# Mutating an antibody Fv against a RelE/ParE family toxin

The target is a type II toxin-antitoxin system RelE/ParE family toxin from Eggerthellaceae.

Target sequence: MTGEEARPYQVLLTEGAKQTYKRIPSGKALNRIDRMLDVLDTVPDIGSVYRPLYEAATPPFELKVVYADRYGIYYRVLEEIGQVHVYYIEDQRRDPLNRFSC

Starting Fv, numbered sequentially along each chain: VH: QVQLVQSGAEVKKPGASVKVSCKASGYTFTSFLINWMRQAPGQGLEWMGWIFPKNGLTTYADKFQGRVTFTLDTSISTAYMELSRLRSDDTAVYYCARGGGNRVYLAYWGQGTLVTVSS VL: DVVMTQSPLSLPVTLGQPASISCRSSQSLLKSRGKNYLHWYLQKPGQSPQLLIYLASNRASGVPDRFSGSGSGTDFTLKISRVEAEDVGVYYCMQTVSLPYTFGQGTKLEIK

This is the structural model for those sequences.
Amino acid sequence: MTGEEARPYQVLLTEGAKQTYKRIPSGKALNRIDRMLDVLDTVPDIGSVYRPLYEAATPPFELKVVYADRYGIYYRVLEEIGQVHVYYIEDQRRDPLNRFSC
Amino acid sequence: QVQLVQSGAEVKKPGASVKVSCKASGYTFTSFLINWMRQAPGQGLEWMGWIFPKNGLTTYADKFQGRVTFTLDTSISTAYMELSRLRSDDTAVYYCARGGGNRVYLAYWGQGTLVTVSS
Amino acid sequence: DVVMTQSPLSLPVTLGQPASISCRSSQSLLKSRGKNYLHWYLQKPGQSPQLLIYLASNRASGVPDRFSGSGSGTDFTLKISRVEAEDVGVYYCMQTVSLPYTFGQGTKLEIK
Repeated sequence: MTGEEARPYQVLLTEGAKQTYKRIPSGKALNRIDRMLDVLDTVPDIGSVYRPLYEAATPPFELKVVYADRYGIYYRVLEEIGQVHVYYIEDQRRDPLNRFSC
Repeated sequence: QVQLVQSGAEVKKPGASVKVSCKASGYTFTSFLINWMRQAPGQGLEWMGWIFPKNGLTTYADKFQGRVTFTLDTSISTAYMELSRLRSDDTAVYYCARGGGNRVYLAYWGQGTLVTVSS
Repeated sequence: DVVMTQSPLSLPVTLGQPASISCRSSQSLLKSRGKNYLHWYLQKPGQSPQLLIYLASNRASGVPDRFSGSGSGTDFTLKISRVEAEDVGVYYCMQTVSLPYTFGQGTKLEIK
């Protein structure tokens, strides 16, 4: 286990996450998001389990979160198939009650 | 075998900066996070952040945000930690460490670098 | 921040006897898929920390089988079945569930 080489994961964005990504106006934020997605490709365990402050802001299933600039990247790790599924990329200045609704 | 070798001890005055190096060998440098920790004399361990060598992305613990900078020279498989505006309470042994596999537990540690900050 | 609380902070042990160190976290360290992101380290006098146990119960390479880890959620235990002189040092637990990663205060094990 220790000393073993890391294996890559395939990072996949949902269509909703892709559309959010495309609408981000800041090139700096997009660069940090891209670099964080590359980390998830290799070390997906870096994310914290998302624990919302309000019950109404709870996502429909357990998600992990990492932060790039003011954006949260919300994802699941599917270890058996080596995939990371990014469900949401959300501006942290949005009201938490509206983050996961379309 | 995986090895992390750090630069030698430093003595600094308050207000100065220090840069500690961590040279890695025995593995693919770009495939693992490098974490930085410190330990004040007689005290416990404190996590400072990590850098991902593949793309240079950093994460700093809030306590050090604005004073610490992690950098790389990937041509020599070396990570650096620079701490600025030093205070006497920055006196500590500073460690670099690498994770095991695709995990964040700290499997391999450097030997430590003592940084002493005194008037 | 996740607070990690170790007990005891000082642990004098007679050579050859068992030892037990407790670590409690302020939040669950159990992630999905049943893994606990709790790790144990030993810092021998004058040395850097070394990994003993990862993911609550897995022994790192080269660690003697007299060391074992157990627990889940918020309560974890490191056990040494028969303490040897080389086991002297400070033991730390560490969580990697959320940033910032945090360590317990340490437990100093000494031979009495």

All structures and outcomes described here are computed predictions that no measurement has verified.

## Round 1: VH V104T

The VH V104T variant is predicted to gain affinity over the starting design. In CDR-H3, valine rests against target I46, while threonine keeps that contact and also reaches D45. Its hydroxyl plausibly suits a loop where an acidic residue adjoins a hydrophobic one. This variant becomes the incumbent, the design on which the next mutations are made.

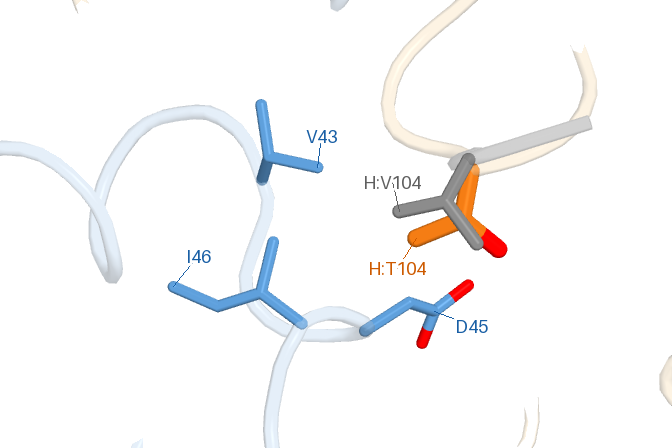
VH V104T, with the old side chain in gray, the new one in orange and target V43, D45 and I46 in blue. These views use one predicted model apiece and draw its polar contacts as dashes; only those that persist from model to model count as bonds in the text.

## Round 2: VL K31D

The computed annotation for VL K31D is strongly affinity-enhancing. This CDR-L1 lysine touches target V49 and hydrogen-bonds to the backbone of D45 and G47, but it also lies against the positive K64. Aspartate gives up those contacts and sits near target E62, to which VL S32 gains a hydrogen bond. Relief of the repulsion between lysines probably outweighs the new proximity of acids. The mutation is carried forward.

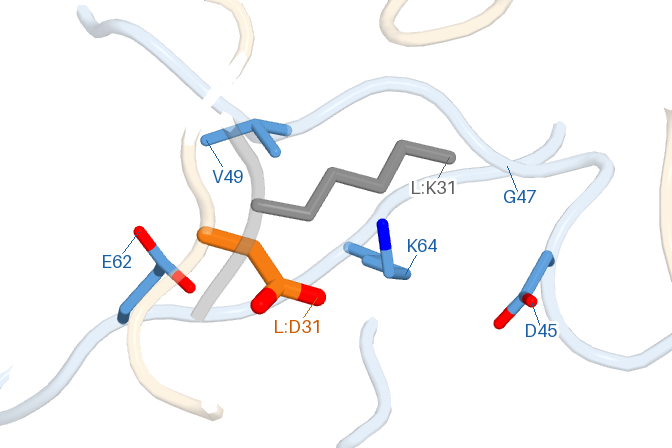
VL K31D with target D45, G47, V49, E62 and K64.

## Round 3: VH T28V + R98A

The model says VH T28V + R98A greatly weakens the interface. Position 28 in CDR-H1 makes no lasting target contact in either form, and alanine removes only a glancing contact between CDR-H3 and target E4. VH F32 also loses target A6. An arginine at the base of CDR-H3 often supports the loop's shape, so the effect may be indirect, though neither mutation is tested alone. The incumbent stays.

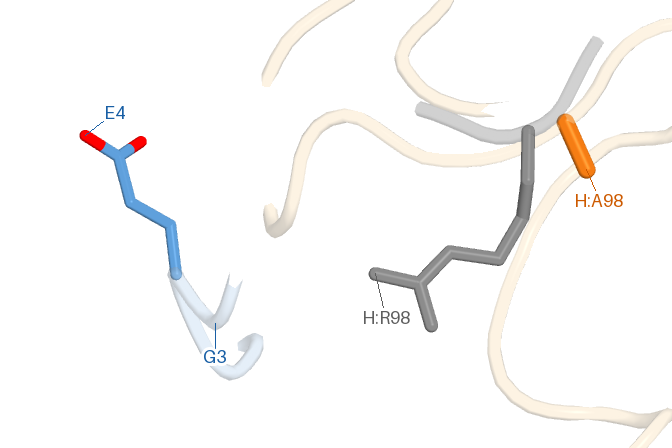
VH R98A with target G3 and E4.

## Round 4: VH F52V + VH N102E + VL Q27Y

The expectation is that VH F52V + VH N102E + VL Q27Y weakens binding sharply. In CDR-H2, the smaller valine keeps target V39 but loses T42. In CDR-H3, glutamate trades hydrogen bonds to the backbone of target R7 and T42 for bonding to Y9, and brings its charge near E79. In CDR-L1, tyrosine leans on target R51 where glutamine forms a hydrogen bond. Any of these could contribute, and none is kept.

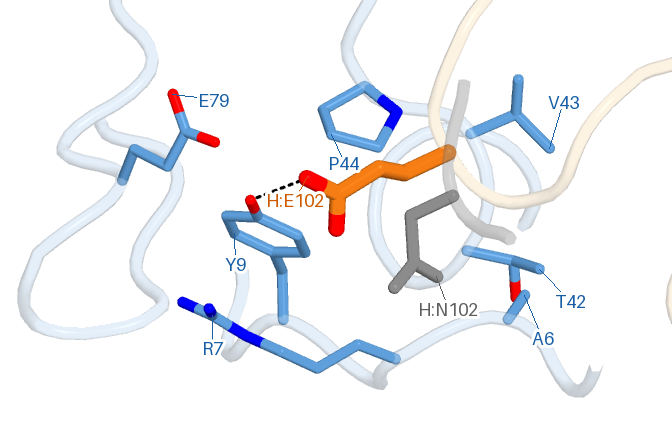
VH N102E with target A6, R7, Y9, T42, V43, P44 and E79.

## Round 5: VH T104I + VL R33N

The VH T104I + VL R33N variant is predicted to gain affinity. Isoleucine only brushes target V43, D45 and I46, a lighter contact than threonine makes. In CDR-L1, arginine forms salt bridges with target D45 and E79 but lies near K64; asparagine instead hydrogen-bonds to the backbone of V77. Removing positive charge near K64 may again help, although the credit cannot be divided. Both mutations join the incumbent.

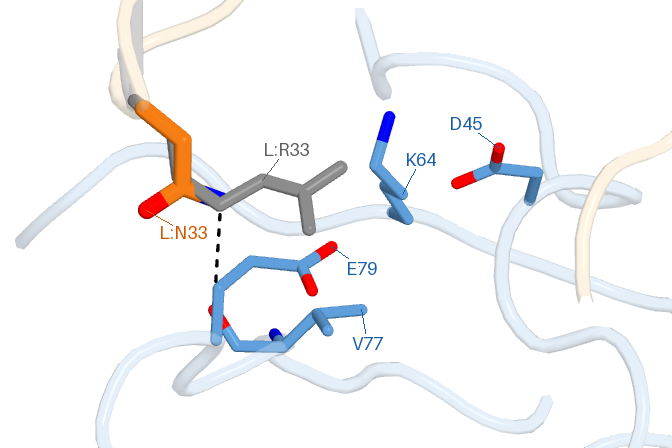
VL R33N with target D45, K64, V77 and E79.

## Round 6: VL S32N

The computed annotation for VL S32N is affinity-neutral. Asparagine stays against target E62 but loses the serine's hydrogen bonds to it, suggesting that these are not decisive. At target D45, a backbone hydrogen bond from VH I104 appears as the salt bridge from VH R103 disappears. The incumbent keeps serine.

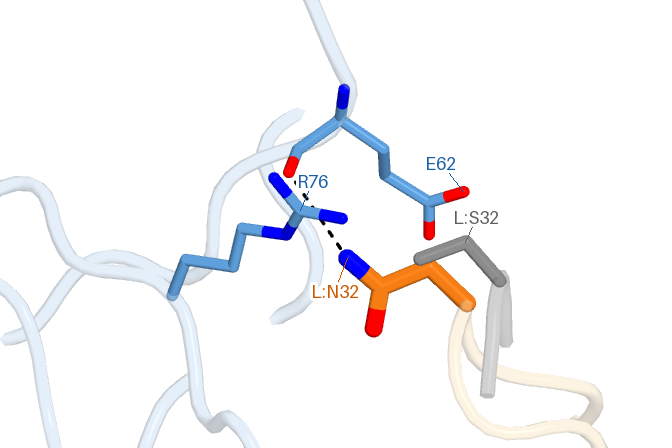
VL S32N with target E62 and R76.

## Round 7: VL D31N + S32D + T96G

The model says VL D31N + S32D + T96G weakens the interface severely. Asparagine at 31 forfeits the salt bridge that the incumbent's aspartate now makes with target K64. Aspartate at 32 pairs with target R76 but places a negative charge against E62, and glycine in CDR-L3 thins an already faint contact. Poorer charge matching is a plausible cause, but no mutation is isolated. All are set aside.

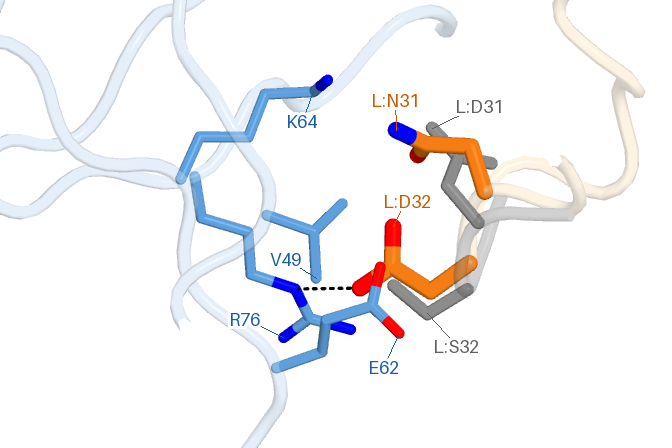
VL D31N + S32D with target V49, E62, K64 and R76.

## Round 8: VH Y27H + N55Q

VH Y27H + N55Q is expected to weaken binding greatly. Position 27 in CDR-H1 has no stable target contact before or after. In CDR-H2, glutamine preserves the asparagine's hydrogen bonds with target R35 and also bonds to D38, while VL S32 loses a hydrogen bond to target E62. These contacts do not readily explain so large a loss. The incumbent stands.

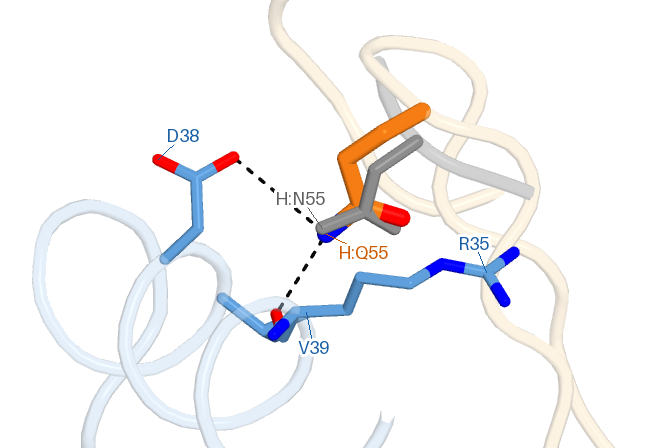
VH N55Q with target R35, D38 and V39.

## Round 9: VH N55T + VH N102G + VL S32F

The VH N55T + VH N102G + VL S32F variant is predicted to lose much affinity. Threonine drops the hydrogen bond to the backbone of target R35, and glycine has no side chain to bond to the backbone of R7 and T42. Phenylalanine lies against target E62 and R76 but lacks the serine's bonding hydroxyl. Polar contacts thus vanish in separate loops at once, obscuring which loss matters. Nothing is carried forward.

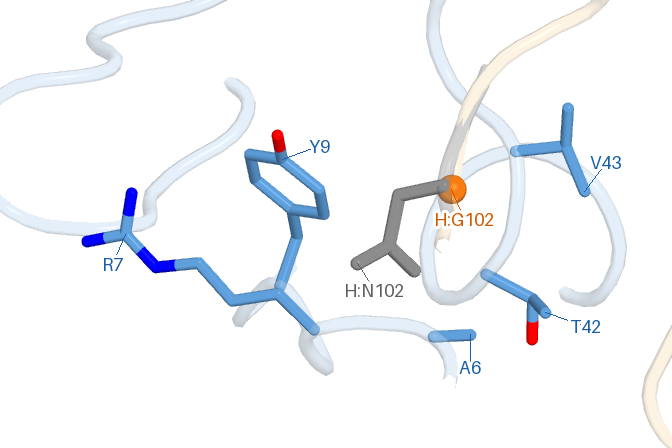
VH N102G with target A6, R7, Y9, T42 and V43.

## Round 10: VH N55T

The computed annotation for VH N55T alone is strongly affinity-reducing. Threonine touches target R35 and D38, and its own backbone still bonds to R35, but the side-chain bond to that residue's backbone is gone. VL contacts with target V49 and R51 also lapse. This mutation could suffice to explain round 9, without showing that its companions are harmless. Asparagine stays.

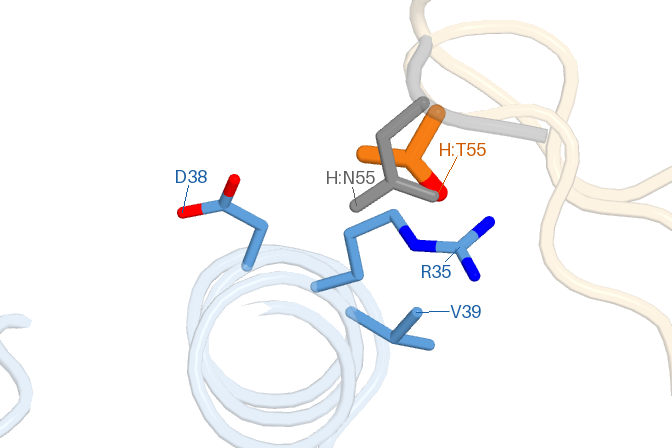
VH N55T with target R35, D38 and V39.

## Round 11: VH G101P + VL S61T + VL L99D

The model says VH G101P + VL S61T + VL L99D strengthens the interface. Proline exchanges a backbone hydrogen bond to target E4 for packing and may stiffen CDR-H3, where VH R103 gains a hydrogen bond to target Y9. Threonine in CDR-L2 just grazes target M1, and aspartate in CDR-L3 keeps the leucine's backbone bond to target S48. Their separate contributions are unknown, and all enter the incumbent.

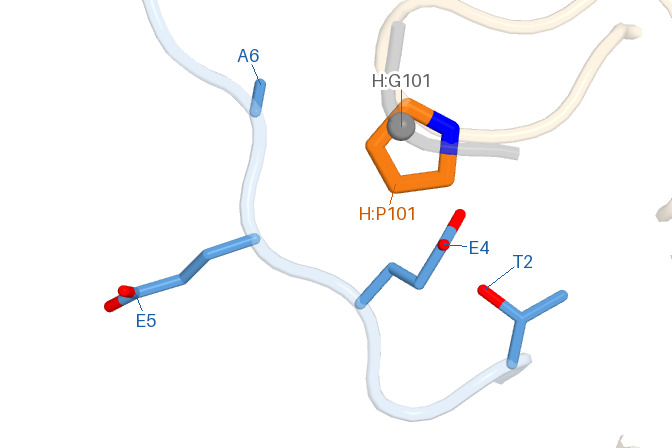
VH G101P with target T2, E4, E5 and A6.

## Round 12: VH N55P + VL V97N

The expectation is that VH N55P + VL V97N weakens binding sharply. Proline remains against target R35 but cannot donate a hydrogen bond to its backbone. In CDR-L3, asparagine loses the valine's packing and backbone-to-backbone bond with target V49. Either loss could be costly, and the incumbent is unchanged.

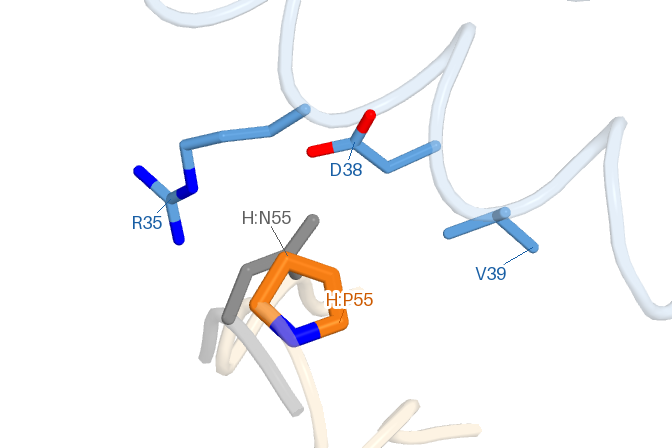
VH N55P with target R35, D38 and V39.

## Round 13: VH N55W

The VH N55W variant is predicted to lose a great deal of affinity. Tryptophan lies against target R35 and D38 but makes none of the asparagine's hydrogen bonds. A large aromatic surface seems a poor substitute for a well-placed amide on this helix. The mutation is dropped.

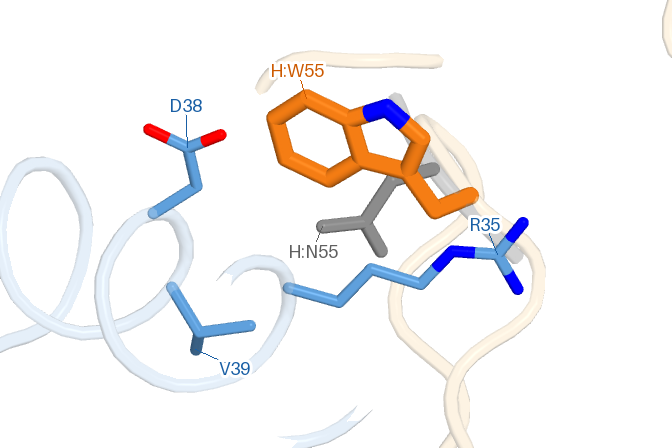
VH N55W with target R35, D38 and V39.

## Round 14: VL D99Y

The computed annotation for VL D99Y is affinity-neutral. Tyrosine contacts target I46 and bonds to its backbone, but VL Y101 loses its own bond there, so the changes may cancel. Leucine, aspartate and tyrosine all hold target S48 through their main chain, which may explain the tolerance. The incumbent keeps aspartate.

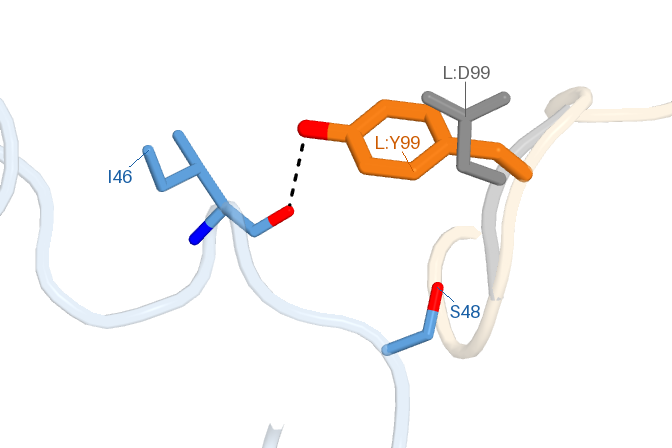
VL D99Y with target I46 and S48.

## Round 15: VH N55E

The model says VH N55E greatly weakens the interface. Glutamate lacks the amide donor that bonds to the backbone of target R35, and it sets a negative charge beside D38. Repulsion probably compounds the missing bond, a loss shared with threonine, proline and tryptophan. The incumbent stays.

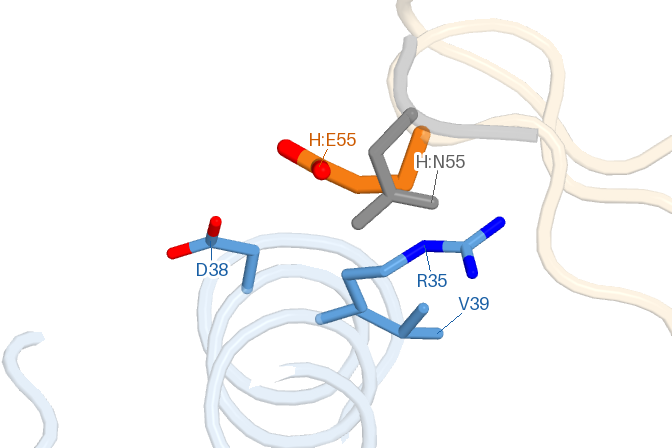
VH N55E with target R35, D38 and V39.

## Round 16: VH L57F

VH L57F is expected to leave binding about unchanged. Like leucine, phenylalanine at this CDR-H2 position rests on target R35 and M36, and it also extends to R32. Leucine apparently supplies enough hydrophobic cover for this stretch of helix, and it is retained.

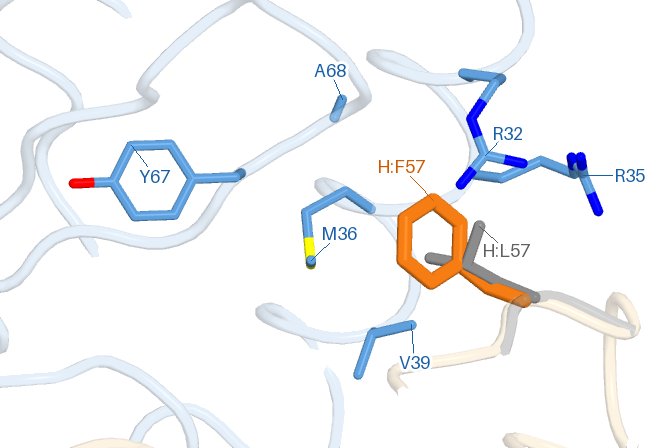
VH L57F with target R32, R35, M36, V39, Y67 and A68.

## Round 17: VH N102P

The VH N102P variant is predicted to lose affinity. Proline touches target Y9 and P44 but gives up the asparagine's packing with A6 and R7 and its hydrogen bonds to the backbone of R7 and T42. Glutamate and glycine lose those bonds too, and this lone mutation gives clearer evidence that the amide matters. It is not adopted.

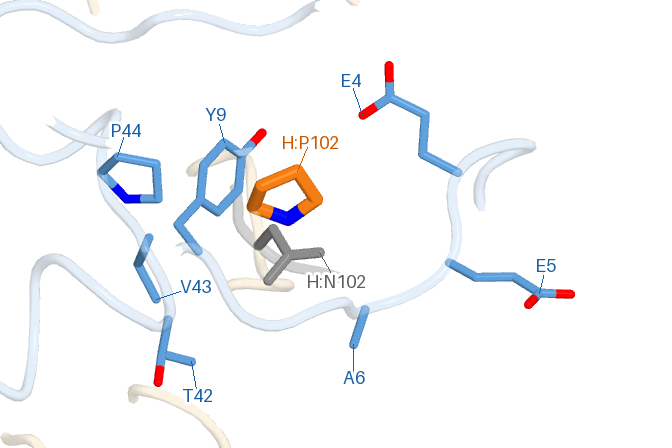
VH N102P with target E4, E5, A6, Y9, T42, V43 and P44.

## Round 18: VL Q27R

The computed annotation for VL Q27R is affinity-neutral. The incumbent's CDR-L1 glutamine only skims target R51. Arginine gains a hydrogen bond to the backbone of target V49 but brings its positive charge near R51, and the effects may offset each other. Glutamine remains.

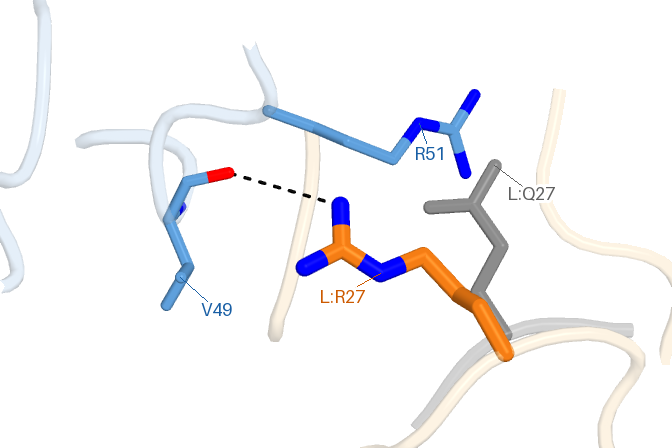
VL Q27R with target V49 and R51.

## The resulting design

The best design overall is the incumbent from round 11, predicted to bind far better than the start. Relative to the start, it carries VH G101P + V104I and VL K31D + R33N + S61T + L99D.

Final sequences: VH: QVQLVQSGAEVKKPGASVKVSCKASGYTFTSFLINWMRQAPGQGLEWMGWIFPKNGLTTYADKFQGRVTFTLDTSISTAYMELSRLRSDDTAVYYCARGGPNRIYLAYWGQGTLVTVSS VL: DVVMTQSPLSLPVTLGQPASISCRSSQSLLDSNGKNYLHWYLQKPGQSPQLLIYLASNRATGVPDRFSGSGSGTDFTLKISRVEAEDVGVYYCMQTVSDPYTFGQGTKLEIK

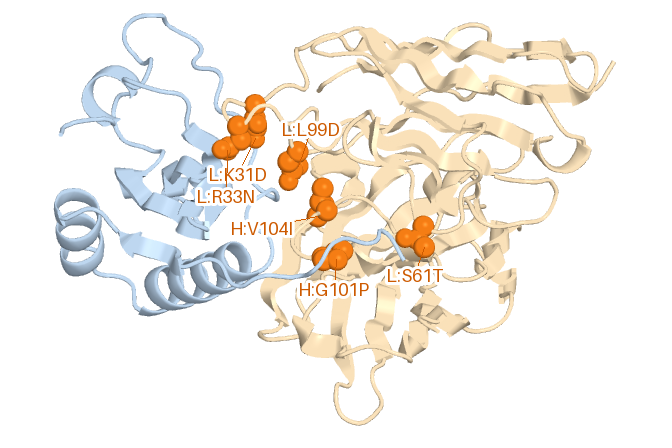
The final complex, with the target in pale blue, the binder in pale orange and side chains that differ from the start as orange spheres.

## What this target wants from a binder

The predictions favor short amides that reach the target's backbone: VH N55 at target R35, and VH N102 at target R7 and T42. Every variant replacing either fares worse, although the one with glutamine at VH 55 keeps the bond and carries a second mutation. Nearby, the hydrophobic VH L33, W50, F52 and L57 cover target M36, V39, T42, V43 and I46, while VH R103 pairs with target E79. Proline at VH 101 and isoleucine at VH 104 are favored as parts of combinations.

In VL, the predictions favor aspartate at 31 facing target K64 and, less certainly, neutral asparagine at 33 and valine at 97 against target V49. VL 27, 32 and 99, like VH 57, each tolerate a substitution without predicted gain. The main things to avoid are positive charge beside target K64, an acidic or bulky residue at VH 55, and trading the hydrogen bonds of VH N55 or N102 for packing alone.